# Fitting a nanobody to a poppy S-protein homolog

The nanobody covers a surface of the Papaver S-protein homolog built mostly from strands, where leucines and a tryptophan lie among polar and charged side chains. All structures and binding effects here come from computation, not measurement.

Target sequence: MGSFKFKLFLIIMATSNVGVTLVDGGIIFDTITVFVQNDLEHHQPLSIHCQSRDDDLGEHKLAHRQDFHWSFRNHIFQRTRFWFSMLWKDSAGKLVHGNFDIYRSRRDWSLCKDNCYWSIRESGWYLYHKDGKGLHFMYKWPSN

Starting nanobody: EVQLVESGGGLVQAGGSLRLSCVASGITFRLVLMAWYRQPPGNERDWVATIFGKSTYYADSVKGRFTVSRDNAKNTLYLQMNSLEPEDTATYYCWDETYNIWGQGTLVTVSS

Numbering runs sequentially along each chain, without an antibody scheme. Each design mutates the parent sequence, the best nanobody so far. Residues are the binder's unless marked as the target's.

## F to N at position 52, G to V at 53

Problem: In CDR2, F52 lies across target S47, I48, H49, E59 and S85 through L87, while G53 grazes target E59. How do these replacements fare?

Solution: Predicted affinity falls sharply, and no reliable pose emerges. Small, polar asparagine probably cannot replace the broad ring.

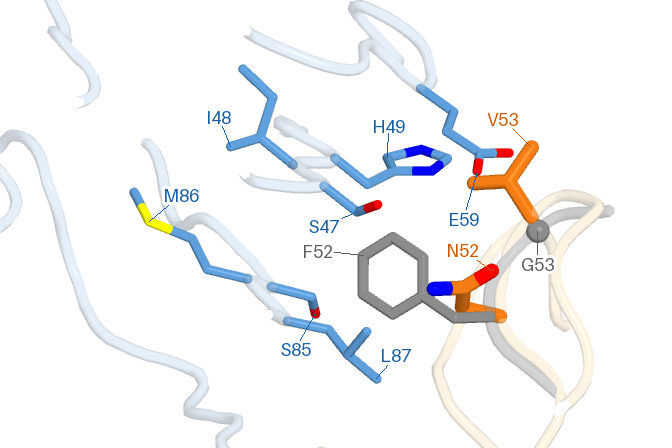
Mutations to N52 and V53 are overlaid near target H49, E59 and L87, with old side chains gray, new ones orange and target residues blue. Each close-up shows one of several predicted models, with close polar atoms joined by dashes; the text goes by what most predictions agree on, which may be fewer bonds.

## F to I at position 29, V to Y at 32, F to Y at 52, Y to F at 57

Problem: F29 touches target R53 and W83; V32, target H49 and S85; Y57, target L87, K89 and L95. Can they change along with F52?

Solution: Predicted binding is far weaker, with placement uncertain. The new tyrosines may crowd the strands.

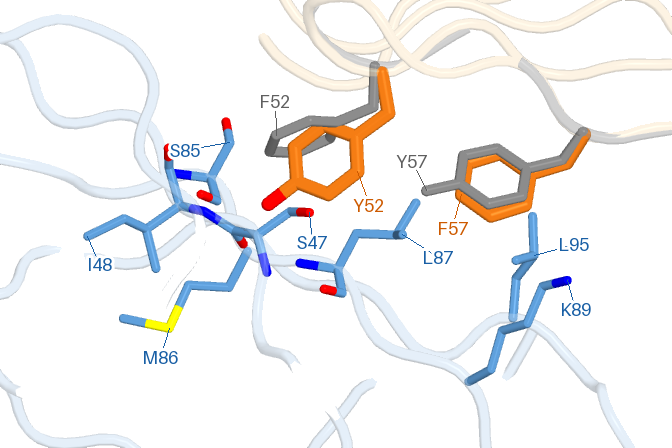
Mutations to Y52 and F57 are overlaid near target S85, L87 and L95.

## R to K at position 30, T to I at 50

Problem: R30 makes a backbone hydrogen bond to target Q51 and a salt bridge with target D56. T50 meets target L95. What follows?

Solution: Predicted affinity rises, and this becomes the parent sequence. K30 keeps both links and adds packing against target H49. I50 only brushes the target, and K54 loses its backbone bond to target E59. Either mutation could be responsible.

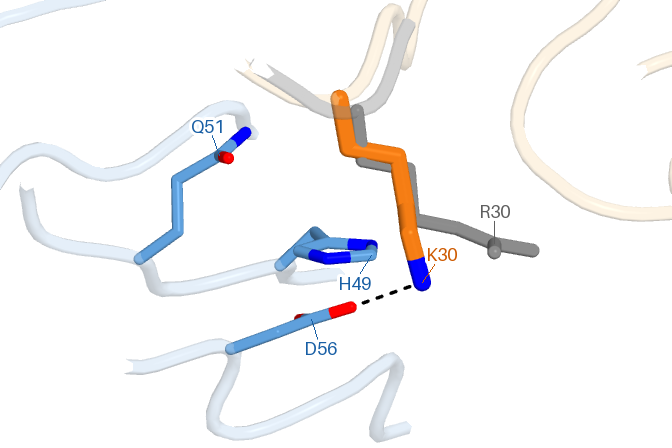
The mutation to K30 appears with target H49, Q51 and D56.

## F to R at position 29, K to R at 30, V to I at 32, E to Q at 97

Problem: F29, K30 and V32 form CDR1's contacts around target R53, D56 and H49, while E97 hydrogen-bonds to target H97 and G98. What happens?

Solution: The design scores far below its parent. Q97 keeps those bonds, but R29 approaches target R81, suggesting repulsion between positive charges.

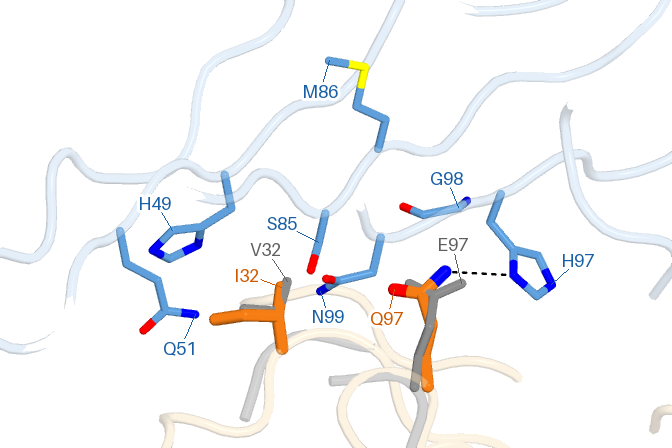
Mutations to Q97 and I32 appear with target H49, H97 and G98.

## V to P at position 32, G to V at 53

Problem: V32 rests on target H49 and S85, and G53 skims target E59. Do proline and valine suit?

Solution: Predicted affinity decreases. P32 keeps the same partners and V53 packs against target H49 and E59, so the contacts leave this unexplained.

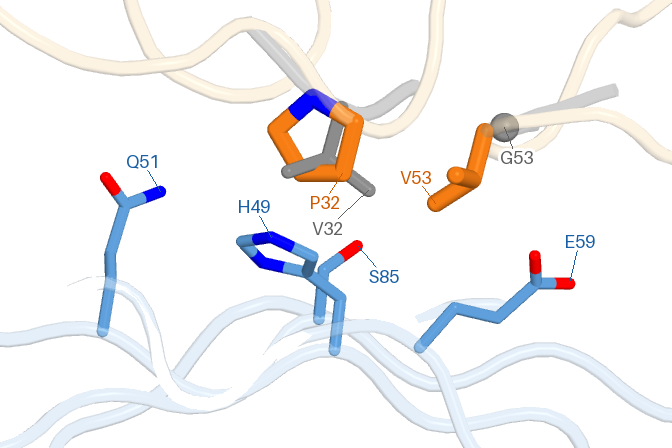
Mutations to P32 and V53 appear with target H49, E59 and S85.

## K to G at position 30, I to M at 50, F to L at 52, T to V at 98

Problem: K30 pairs with target D56, F52 covers the strands, and I50 and T98 touch lightly. What results?

Solution: Predicted binding is much weaker. The nanobody relocates, putting L52 against target Y117 and Y128, perhaps because its former anchors are gone.

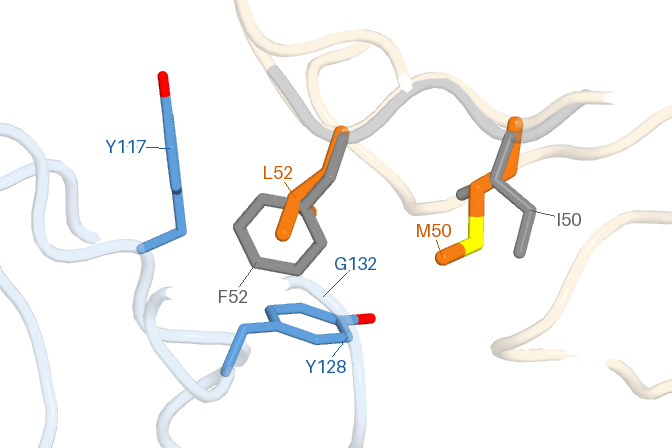
Mutations to L52 and M50 appear with target Y117, Y128 and G132, with the parent overlaid.

## F to G at position 29, F to L at 52, G to F at 53, T to I at 98

Problem: F29 contacts target W83 and F52 target L87, while G53 and T98 hardly engage. Can the bulk be redistributed?

Solution: Predicted affinity falls steeply, leaving no dependable pose. The added ring apparently cannot offset those removed.

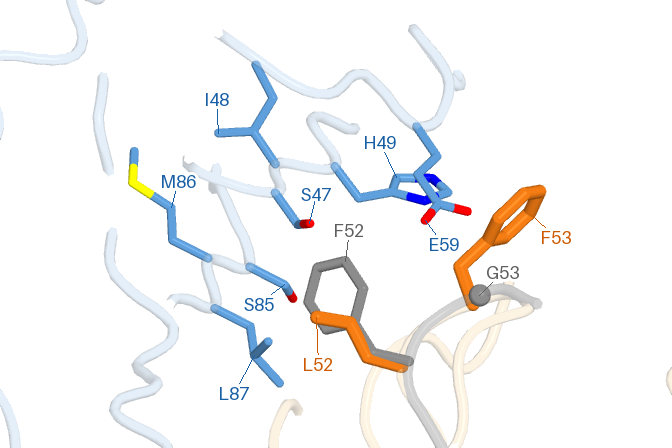
Mutations to L52 and F53 are overlaid near target H49, E59 and L87.

## L to E at position 33, I to Y at 50, F to A at 52, E to L at 97

Problem: L33 and E97 meet target H97, which I50 grazes, and F52 spans the strands. What changes?

Solution: This scores far below the parent, without a clear pose. Lost packing and hydrogen bonds are plausible causes.

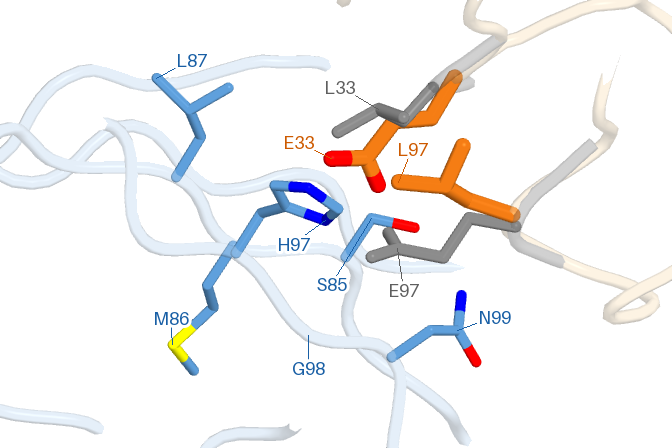
Mutations to L97 and E33 are overlaid near target H97, G98 and N99.

## F to Y at position 29, I to V at 50, Y to W at 57, E to G at 97

Problem: F29 touches target W83, Y57 and marginally I50 reach target L95, and E97 bonds to target H97. Which way does the prediction move?

Solution: Predicted affinity decreases greatly, and placement is unresolved. Glycine's inability to make side-chain bonds may contribute.

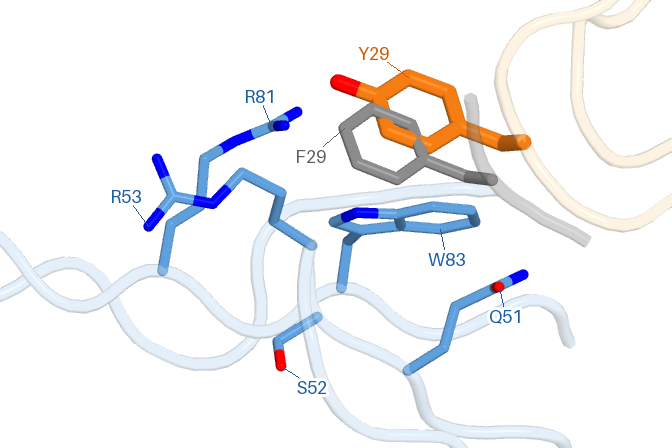
The mutation to Y29 appears with target R53, R81 and W83.

## V to A at position 32, T to Y at 98

Problem: V32 sits against target H49 and S85, and T98 brushes target W83, S85 and N99. What if one shrinks and the other grows?

Solution: Modelled binding is far weaker, with no settled pose. Alanine may leave a gap, or tyrosine may clash.

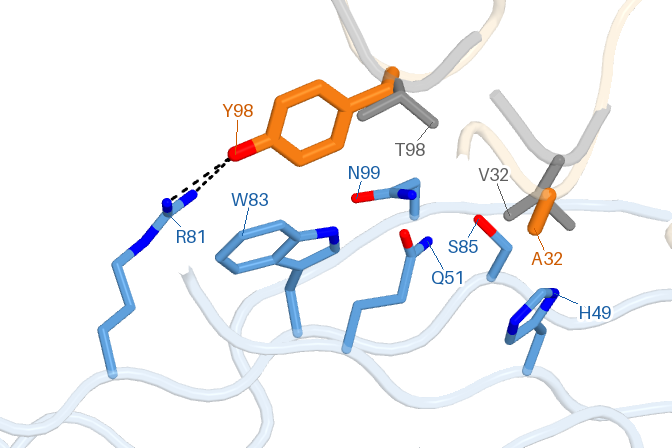
Mutations to A32 and Y98 appear with target H49, W83 and N99.

## F to I at position 52, Y to F at 57

Problem: F52 and Y57 share target L87. Can other hydrophobic residues serve?

Solution: Predicted affinity falls markedly, and no convincing pose forms. Ring shape at 52 or the hydroxyl at 57 may matter.

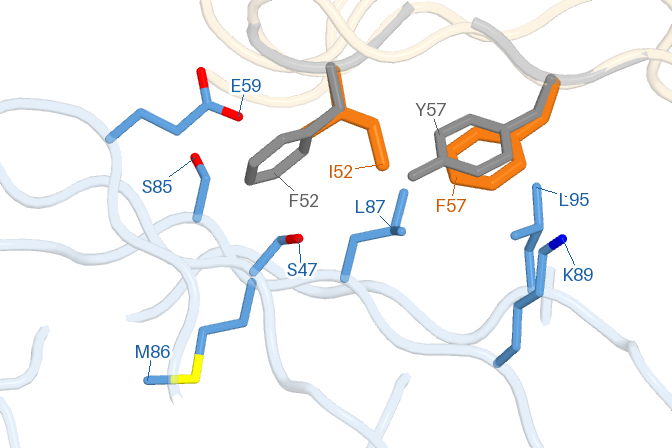
Mutations to I52 and F57 are overlaid near target L87, K89 and L95.

## I to V at position 50, F to M at 52, G to L at 53, K to R at 54

Problem: Beside the strand-covering F52, I50 grazes target L87, and G53 and K54 skim target E59. How does this CDR2 fare?

Solution: It scores below the parent. Flexible M52 preserves much of the packing, and L53 and R54 hydrogen-bond to target E59. However, F29 loses target R53 and W83, possibly outweighing those gains.

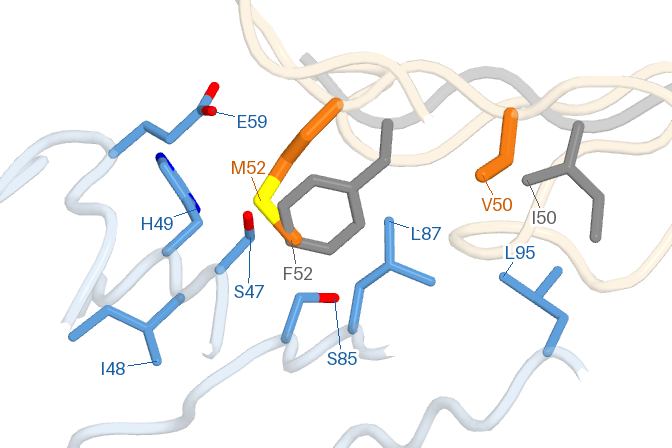
Mutations to M52 and V50 appear with target S47, L87 and L95.

## I to F at position 50, F to A at 52, G to L at 53, Y to L at 57

Problem: F52 and Y57 press on target L87, while I50 and G53 make glancing contact. Can a ring at 50 substitute?

Solution: Expected binding is much weaker, with no trustworthy pose. Removing both existing rings probably costs too much packing.

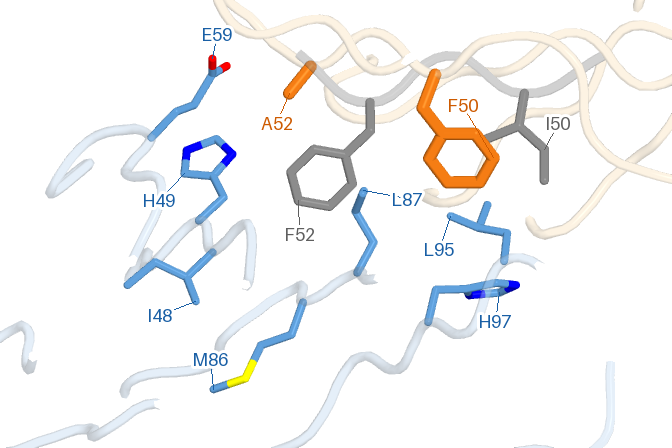
Mutations to A52 and F50 appear with target H49, L87 and L95.

## F to H at position 29, L to F at 33, Y to W at 57, W to Y at 95

Problem: F29 meets target W83, L33 and W95 target H97, and Y57 target K89. Do different rings help?

Solution: Predicted affinity decreases. H29 retains its partners and F33 adds target L87, but W57 loses target K89 and Y95 makes no lasting contact, which may explain the decline.

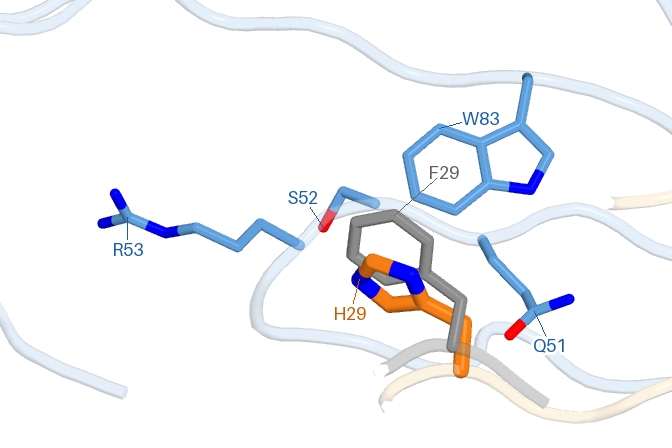
The mutation to H29 appears with target R53 and W83.

## V to H at position 32, E to Y at 97

Problem: V32 contacts target H49 and S85, and E97 bonds to target H97 and G98. Is there room for rings?

Solution: The design scores far below its parent and lacks a credible pose. Crowding at either site is possible.

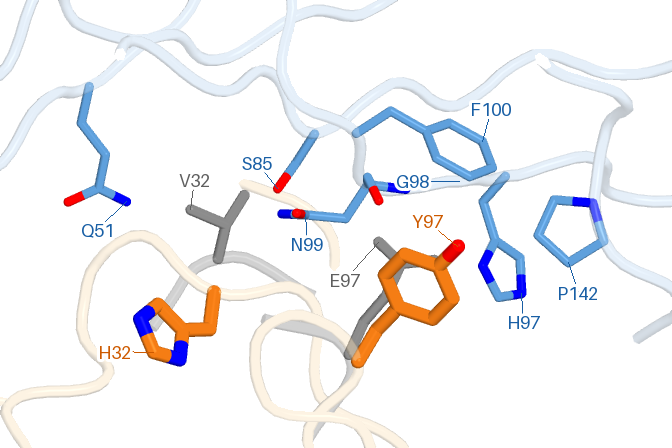
Mutations to Y97 and H32 are overlaid near target Q51, H97 and N99.

## V to P at position 32, G to V at 53, K to S at 54, E to Q at 97

Problem: V32 touches target H49 and S85, G53 and K54 graze target E59, and E97 bonds to target H97 and G98. What does this combination do?

Solution: Predicted affinity increases, giving a new parent sequence. S54 hydrogen-bonds to target E59 and Q97 adds a bond to target S85, although K30's salt bridge disappears. Since P32 with V53 scores lower without them, S54, Q97 or both make the difference here, perhaps as neutral hydrogen-bond donors.

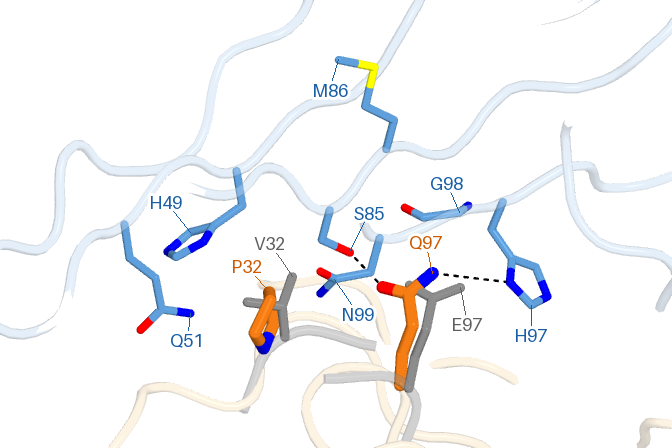
Mutations to Q97 and P32 appear with target H49, S85 and H97.

## F to R at position 29, K to R at 30, P to I at 32, V to G at 53

Problem: F29 rests on target R53 and W83, K30 on target Q51 and D56, and P32 and V53 on target H49. What follows?

Solution: Predicted affinity falls heavily. R30 restores the salt bridge, but R29 again sits near target R81, and G53 gives up packing. Repulsion probably contributes.

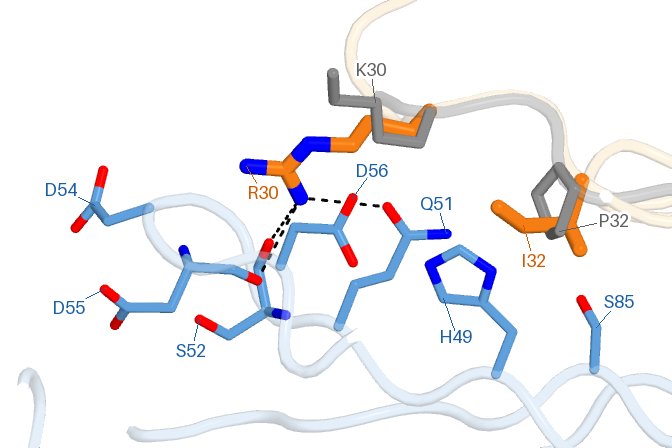
Mutations to R30 and I32 appear with target H49, Q51 and D56.

## F to H at position 29, L to F at 33, F to I at 52, Y to R at 57

Problem: F29 contacts target W83, L33 target H97, and F52 and Y57 target L87. How do the substitutes compare?

Solution: Predicted binding is far weaker, and the pose is undetermined. Losing CDR2's aromatic packing is a likely factor.

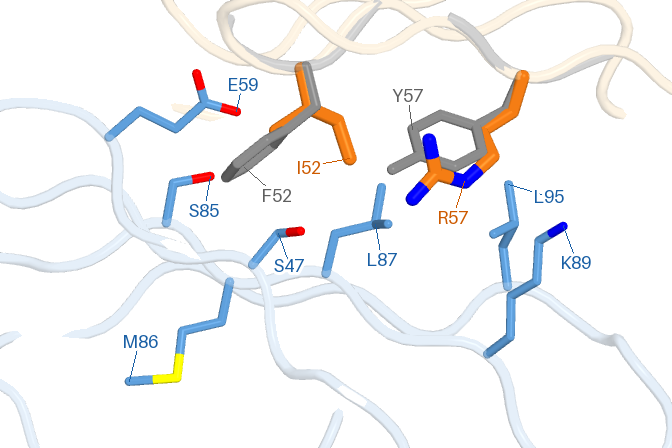
Mutations to I52 and R57 are overlaid near target L87, K89 and L95.

## What the predictions favor

The best design carries K30, P32, I50, V53, S54 and Q97. It scores far above the start, with moderate confidence in its modelled interface.

Final sequence: EVQLVESGGGLVQAGGSLRLSCVASGITFKLPLMAWYRQPPGNERDWVAIIFVSSTYYADSVKGRFTVSRDNAKNTLYLQMNSLEPEDTATYYCWDQTYNIWGQGTLVTVSS

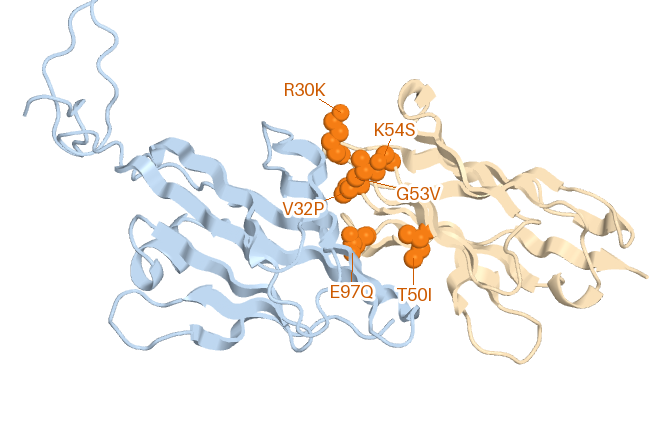
The final complex shows the target in pale blue, the binder in pale orange and the changed side chains as orange spheres.

The predictions favor aromatic packing: F52 across the strands, F29 against target R53 and W83, and Y57 over target L87, K89 and L95. Every design replacing F52 scores lower, though none changes it alone.

Around these rings, they favor a compact residue at 32, L33 and W95 against target H97, and hydrogen bonds from K30's backbone, S54 and Q97 to target Q51, E59 and H97, respectively. Judging from combined mutations, avoid positive charge at 29, aromatic bulk at 32, and side chains at 97 that cannot keep its hydrogen bonds.